# Fitting a helical minibinder to glycine cleavage system H protein

This site on the eukaryotic glycine cleavage system H protein posed a mixed chemical problem: exposed valines and a tyrosine lay among aspartates and glutamates. A binder had to cover the nonpolar surface while leaving the nearby carboxylates with water or polar partners. The structures and binding effects described here, however plausible, were computed and not measured.

Target sequence: MRRALFCPAATVAATIRFYTTRFFTDSHEWVEHGDGIATIGITAHAQENLGDVVYVALPNVGDKITERDMLGEVESVKATSNVYCPVTGVVHAVNEKVKDEPSLINRSAEADGWLVKVKCDEIPKGLMTADEYNKFIE

Starting binder sequence: SVQMELSLLVAMFFRYQDEMSKADLRQMLSELEEGEKILKVQLPKMIEEYAQSPHGGDPESPGGREVKRVQRALKAVAIAKKKIRKML

Backbone model:
Amino acid sequence: MRRALFCPAATVAATIRFYTTRFFTDSHEWVEHGDGIATIGITAHAQENLGDVVYVALPNVGDKITERDMLGEVESVKATSNVYCPVTGVVHAVNEKVKDEPSLINRSAEADGWLVKVKCDEIPKGLMTADEYNKFIE
Amino acid sequence: SVQMELSLLVAMFFRYQDEMSKADLRQMLSELEEGEKILKVQLPKMIEEYAQSPHGGDPESPGGREVKRVQRALKAVAIAKKKIRKML
Repeated sequence: MRRALFCPAATVAATIRFYTTRFFTDSHEWVEHGDGIATIGITAHAQENLGDVVYVALPNVGDKITERDMLGEVESVKATSNVYCPVTGVVHAVNEKVKDEPSLINRSAEADGWLVKVKCDEIPKGLMTADEYNKFIE
Repeated sequence: SVQMELSLLVAMFFRYQDEMSKADLRQMLSELEEGEKILKVQLPKMIEEYAQSPHGGDPESPGGREVKRVQRALKAVAIAKKKIRKML
């Protein structure tokens, strides 16, 4: 029986892991870096604590951002949360869909609900892996 | 408060927009416009009071944060109204 030895799911998982790696901050941001671009958003944990998002303040394309600077703000019915940038670089793009429909963050914080893309050469050392972050929010 | 009620209406729109009839959308638009009108009258007074306080002009003060939340609520209402009008 050769099917178990050639499982496509294991090959796909290895390809995805090799292609992108996600890191996390203690202020509840996630970052993925590829091809000189860091994509940044808030975690599902942060989204759950905020509740229904009604407005998002984001930077302008071309803005220079330093690591740990305030990148933007996410406003819910009950709270406002600052979003801090995990990298140093230049704002390459902002998610116009999130600005036009803030509830996309509630539905898809860690995918379509990304906030900003930053052009940067590398991400800093000391960011959490997914396992470390999951232990951090326990 | 009117600001919190408007923020809730905006959240309800974006959460349930696909299940709202045109009558529901017209009613919601009317409620958003009424609250927006109230906040637009209140905001200049809030800004003046905040500017005259001992913290005058500090955006991180309690008064500064309140002004910012009202300003953001008005921006969120504008976005929601624009989308509601496209759906009608």

The 88-residue binder met the site with two helices. Helix 1 lay against target Asp52, Val54, Glu101 and Pro102. Helix 3 ran from target Glu73 and Glu75, past Tyr55, to Asp100 and Glu101. All mutations were in the binder, and each mutant was made from, and compared with, the best design so far.

## The acidic loop beside helix 3

K83N replaced a lysine that formed a salt bridge with target Glu101. The mutant was a poorer predicted binder than the start. It could not be placed reliably on the target, so the cause was uncertain, although the charge pair may have mattered in this particular sequence.

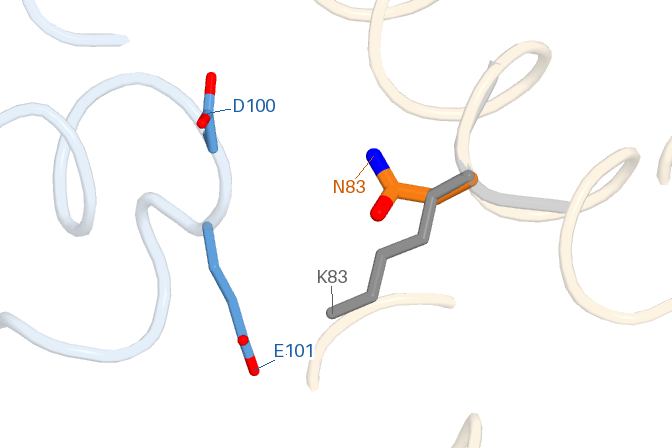
K83N overlaid on the earlier pose near target Asp100 and Glu101, with the old side chain gray, the new one orange and target residues blue. Each close-up shows one of several predicted models, with close polar atoms joined by dashes; the discussion ignores those that don't recur across predictions.

## Helix 1 at the valines and Asp52

S7I changed a serine that only grazed target Val54 and Val77. The mutation was predicted to strengthen binding greatly and was carried forward. Ile7 packed against both valines, probably burying nonpolar surface that the small, polar serine had left open. The gain came even though binder Arg69 lost its salt bridge to target Glu75 and its hydrogen bond to target Thr80.

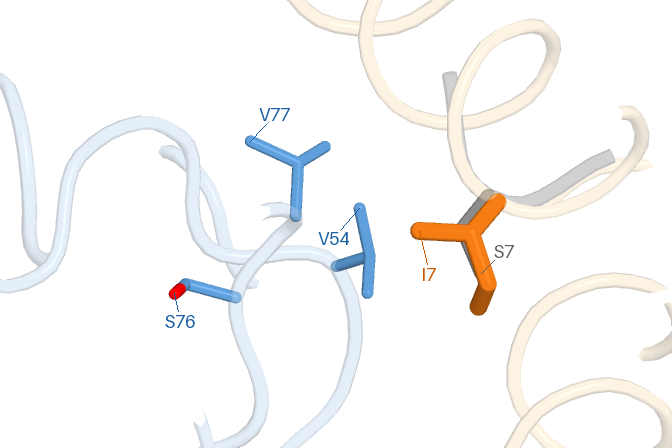
S7I with target Val54, Ser76 and Val77.

I7A shortened that isoleucine, which rested on target Val54 and Val77, to a methyl group. The result was a far poorer predicted binder, with no dependable pose. Alanine is nonpolar and favors helices, so the comparison suggested that this position also needed enough bulk to reach the valines.

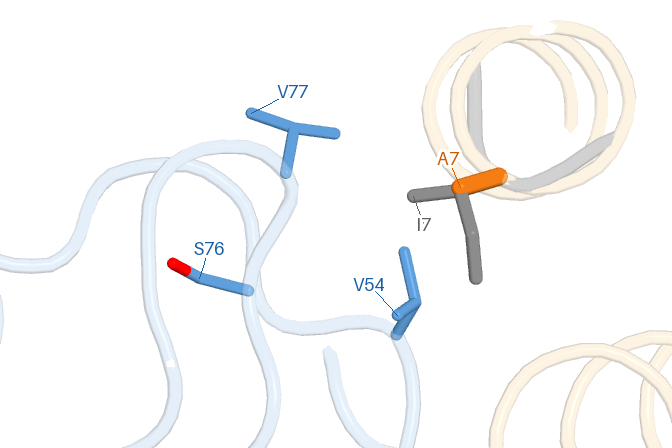
I7A overlaid on the earlier pose beside target Val54, Ser76 and Val77.

A11T enlarged an alanine that sat against target Asp52. This was predicted to be very harmful, and the threonine's contacts could not be established. Its branched side chain may have been too large for the close approach to the target loop, and threonine is also less suited to a helix.

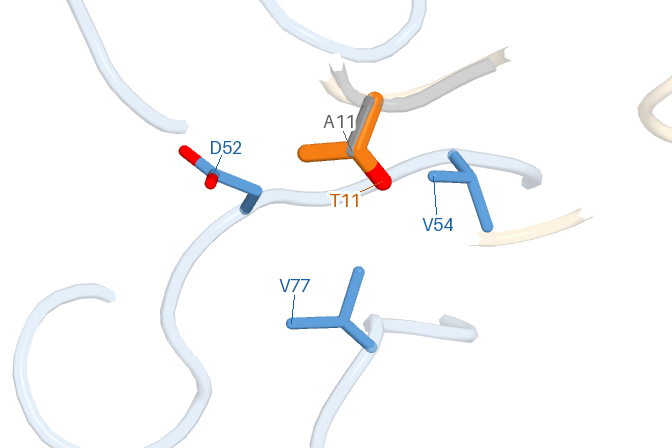
A11T on the earlier pose, with target Asp52, Val54 and Val77.

## Around Glu101 and Tyr55

F14Q exchanged a ring lying on target Glu101 and Pro102 for a polar amide. Predicted binding weakened. Gln14 hydrogen-bonded to the backbone of target Val53 and touched Ser103, while binder Arg69 gained contacts with target Glu75 and Ser76. However, binder Gln17 and Lys83 lost their bonds to target Glu101, and binder Ile79 left target Asp100. The ring therefore seemed to help seat both helices against that loop.

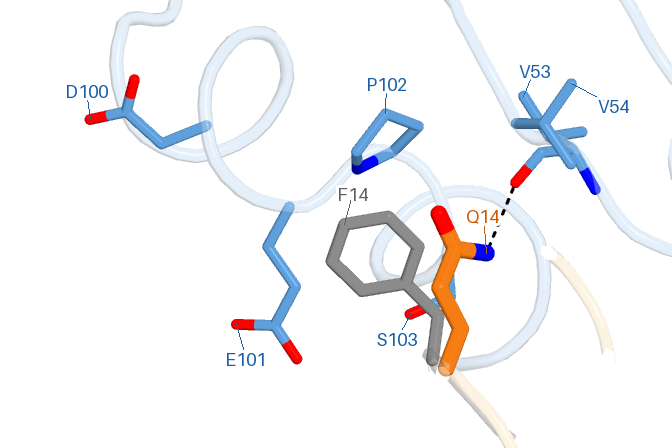
F14Q among target Val53, Val54 and Asp100 through Ser103.

K75E reversed the charge of a helix 3 lysine that leaned on target Tyr55. This mutant was a poorer predicted binder. The glutamate kept the packing and added a hydrogen bond to the tyrosine, so the contacts alone did not explain the result. Extra negative charge facing an acidic target may have outweighed the new bond.

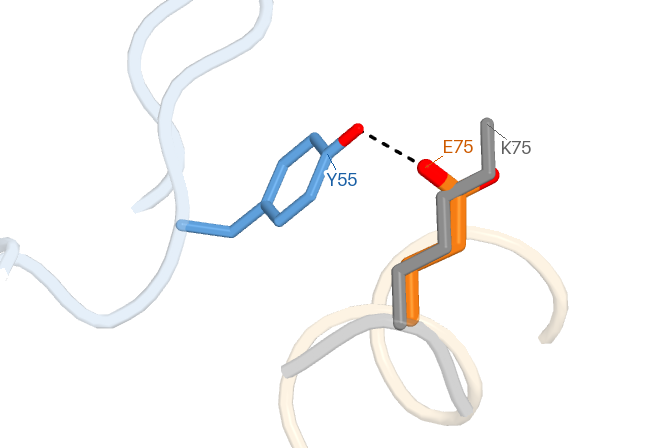
K75E next to target Tyr55.

F14R put arginine in place of the phenylalanine covering target Glu101 and Pro102. It was predicted to weaken binding severely, and no reliable complex emerged. Although arginine could in principle pair with the glutamate, both this and the glutamine result pointed to a preference for a nonpolar ring.

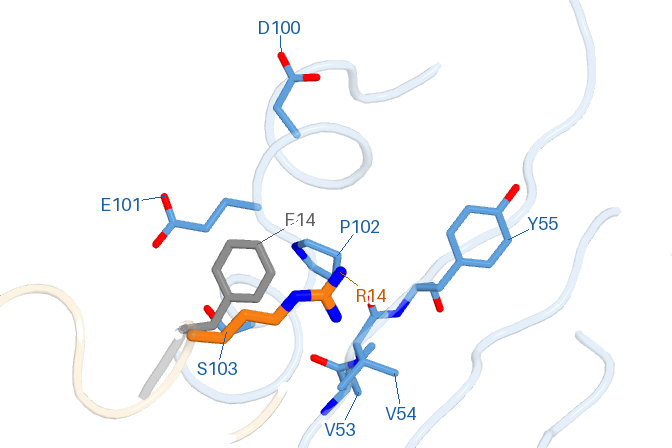
F14R superimposed on the earlier pose, with target Val53 through Tyr55 and Asp100 through Ser103.

Q17N removed one methylene from a helix 1 glutamine that hydrogen-bonded to target Glu101. The mutation was predicted to be harmful. Asn17 scarcely reached the glutamate, suggesting that the amide needed the longer side chain to make its bond. Binder Arg69 regained its salt bridge to target Glu75, apparently without making up the difference.

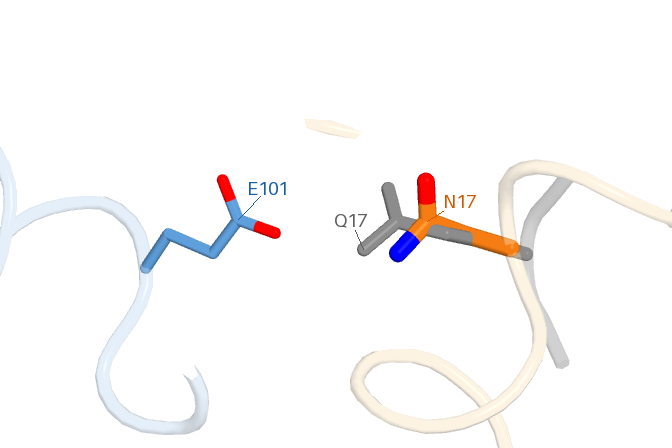
Q17N beside target Glu101.

## Helix 3 across the target strands

R72N replaced an arginine that formed salt bridges with target Glu73 and Glu75, packed against the latter and hydrogen-bonded to target Thr80. The mutant was a better predicted binder, making S7I+R72N the best design so far. Asn72 packed against target Tyr55 and Glu75 and hydrogen-bonded to that glutamate. Binder Lys68 also settled against target Glu73, and binder Arg69 recovered its salt bridge to target Glu75. A compact, neutral residue may have relieved crowding among the positive side chains and let its neighbors engage the acids.

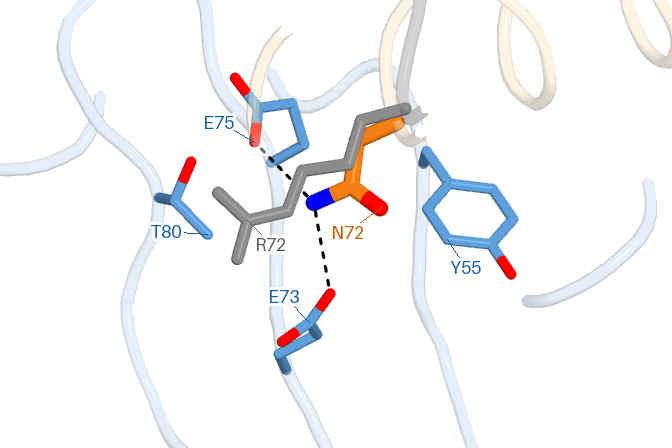
R72N with target Tyr55, Glu73, Glu75 and Thr80.

A76L added bulk where an alanine met target Val54. Binding was predicted to be much weaker, and the mutant had no trustworthy pose. Leucine would ordinarily suit a valine partner, but the helix probably lay too close to the strand to admit it.

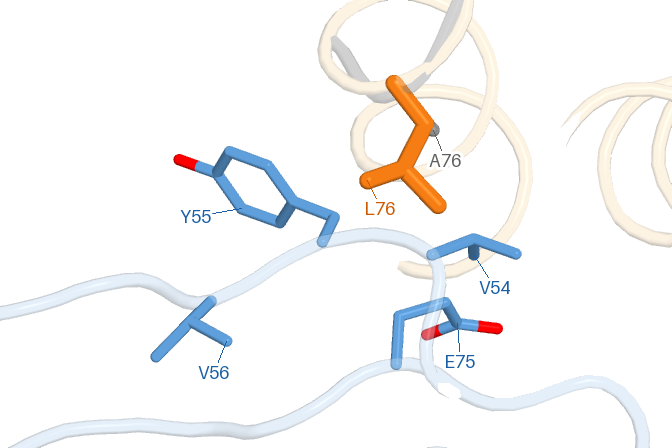
A76L overlaid on the earlier pose near target Val54, Tyr55, Val56 and Glu75.

K75A cut back the lysine lying along target Tyr55. This gave a far poorer predicted binder whose placement was uncertain. Lysine's methylene groups can pack against an aromatic ring, and alanine likely gave up that contact along with a charge suited to the acidic target.

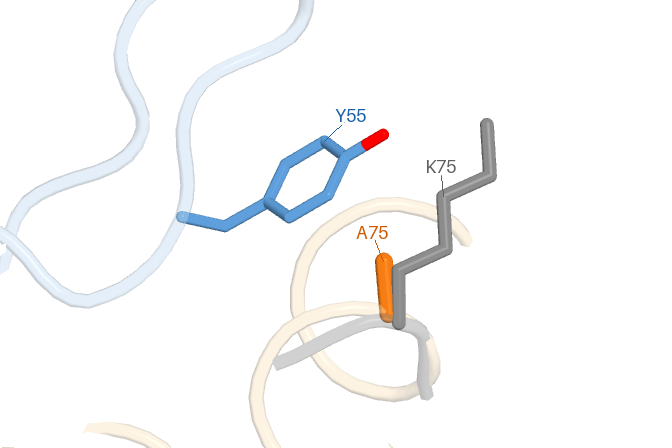
K75A on the earlier pose, beside target Tyr55.

A76S added a hydroxyl to the alanine facing target Val54. The mutation was predicted to be very harmful, leaving no dependable contacts to inspect. Burying a hydroxyl against valine may have cost hydration without supplying a hydrogen bond. Together with the leucine result, this suggested a position that had to be both small and nonpolar.

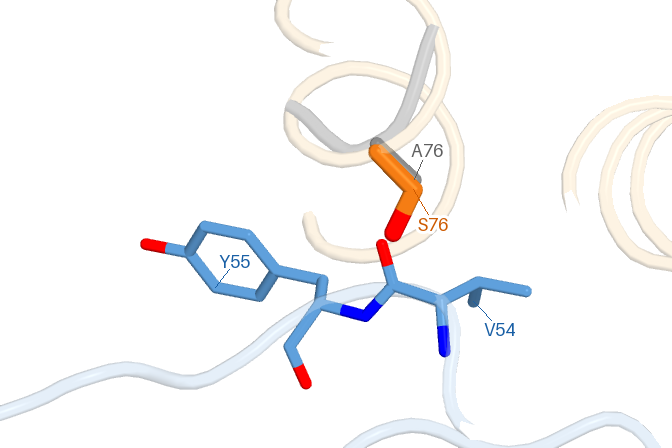
A76S superimposed on the earlier pose with target Val54 and Tyr55.

R69Y substituted tyrosine for the arginine paired with target Glu75. Predicted binding fell sharply, and the complex could not be modelled with confidence. A neutral, rigid ring could not reproduce the salt bridge, which may have been especially valuable once binder position 72 was uncharged.

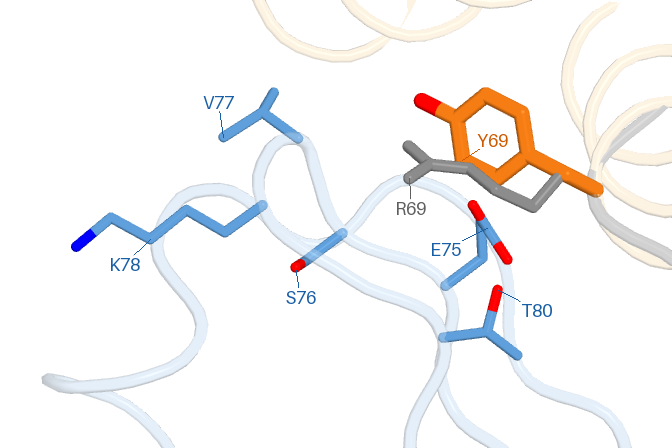
R69Y on the earlier pose, with target Glu75 through Lys78 and Thr80.

## Both helices along Asp52, Val54 and Tyr55

V10F placed an aromatic ring where a helix 1 valine touched target Val54. The mutant was a much poorer predicted binder and lacked a reliable pose. As at binder position 76, the space beside that target valine probably had little room for a larger group.

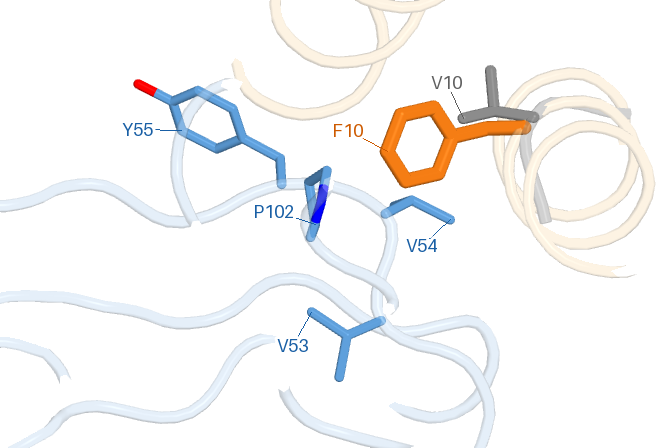
V10F overlaid on the earlier pose among target Val53, Val54, Tyr55 and Pro102.

I79K introduced a positive charge at the helix 3 isoleucine that contacted target Tyr55 and Asp100. It was predicted to weaken binding greatly, and no well-defined arrangement resulted. Any attraction to the aspartate seemingly failed to repay the loss of branched, nonpolar packing against the tyrosine.

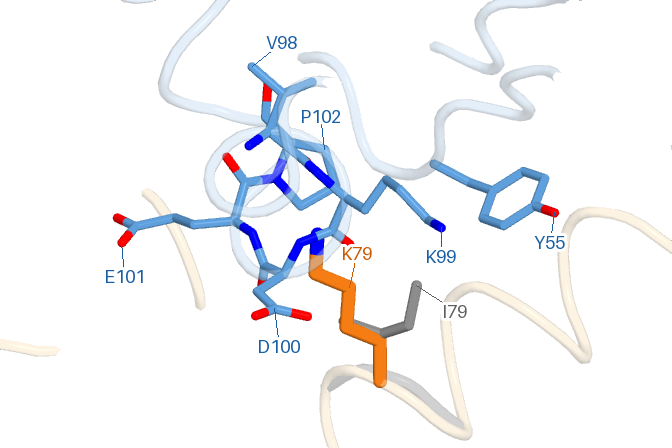
I79K on the earlier pose, with target Tyr55 and Val98 through Pro102.

K75E again replaced the lysine on target Tyr55, now in the design carrying S7I+R72N. This time it was predicted to be very harmful, and the mutant could not be positioned reliably. With binder Arg72 gone, helix 3 may have been less able to tolerate a further loss of positive charge.

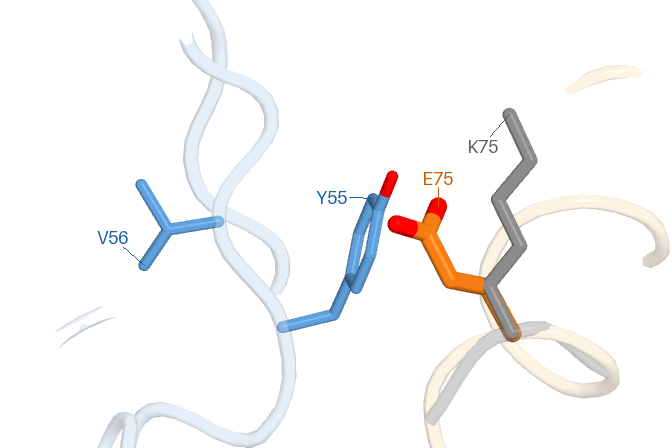
K75E superimposed on the earlier pose beside target Tyr55 and Val56.

R15Y exchanged the helix 1 arginine that formed a salt bridge with target Asp52 for tyrosine. A far poorer predicted binder resulted, with its pose unresolved. Loss of the charge pair was the simplest explanation, though a poor fit of the ring could also have contributed.

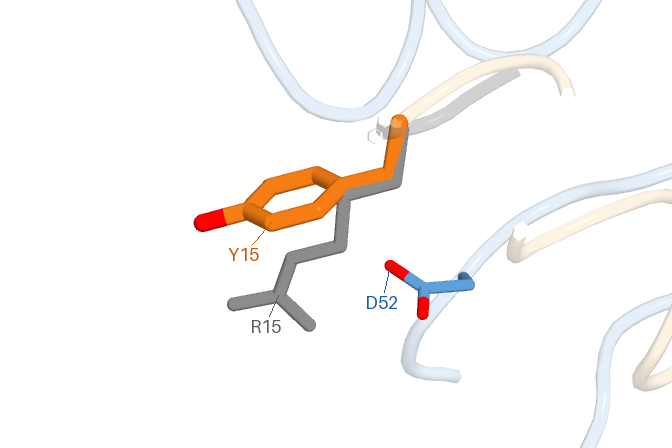
R15Y overlaid on the earlier pose next to target Asp52.

## Position 83 opposite Asp100 and Glu101

K83R changed the lysine paired with target Glu101 to another positive residue. The mutation was predicted to be harmless but offered no clear gain, so lysine stayed. Arg83 preserved the salt bridge and added packing against the same glutamate, which apparently counted for little.

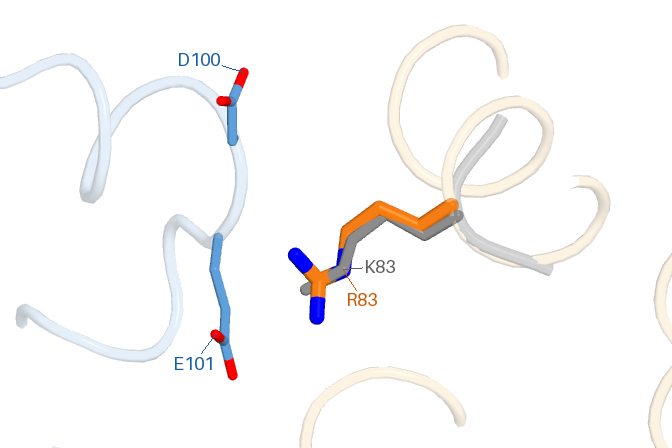
K83R with target Asp100 and Glu101.

K83N replaced the same lysine, still paired with target Glu101, this time alongside S7I+R72N. It was predicted to strengthen binding and was kept. Asn83 hydrogen-bonded to the backbone of target Asp100 in place of the salt bridge. The same mutation had been predicted to be harmful in the starting design, so the other changes may have seated the helix where a short amide could reach the backbone. Their separate roles in this reversal were not tested.

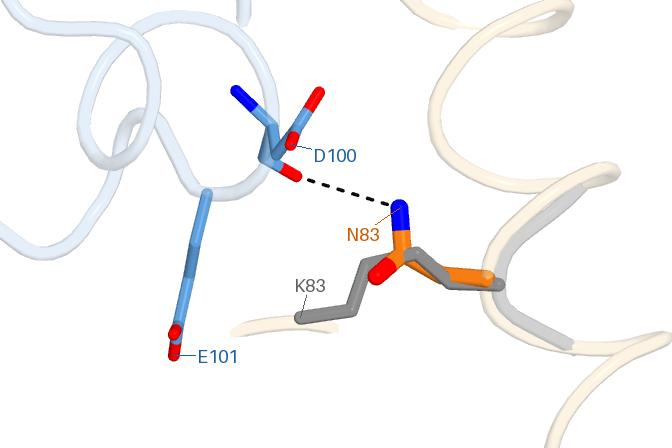
K83N beside target Asp100 and Glu101.

## The whole interface

The best design overall carried S7I+R72N+K83N. It was a far better predicted binder than the start, and its interface was modelled with confidence.

Final binder sequence: SVQMELILLVAMFFRYQDEMSKADLRQMLSELEEGEKILKVQLPKMIEEYAQSPHGGDPESPGGREVKRVQNALKAVAIAKKNIRKML

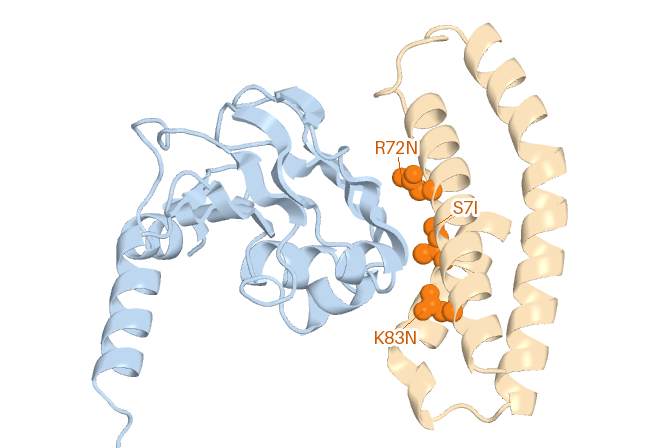
The final complex, with the target pale blue, the binder pale orange and the side chains that differ from the start as orange spheres.

The predictions favored a closely fitted nonpolar center. On the binder, that meant Ile7 reaching target Val54 and Val77, the Phe14 ring covering the loop around target Pro102, and Ile79 and the long Lys75 side chain lying against target Tyr55. Binder Val10, Ala11 and Ala76 were best left compact and nonpolar.

Around that center, they favored positive binder residues opposite particular target acids: Arg15 at Asp52 and Arg69 at Glu75. Binder Lys68 also paired with target Glu73, but was never varied. Elsewhere, neutral amides of suitable length were preferred, with binder Gln17 reaching target Glu101, binder Asn72 bonding to target Glu73 and Glu75, and binder Asn83 meeting the target Asp100 backbone once S7I+R72N was present.

The predictions argued against a small residue at binder position 7, added bulk at 10, 11 or 76, polar or charged replacements at 14, 76 or 79, truncation or negative charge at 75, and tyrosine in place of the arginines at 15 and 69. Although the site was acidic, they favored positive charge only where it fitted without displacing nonpolar packing.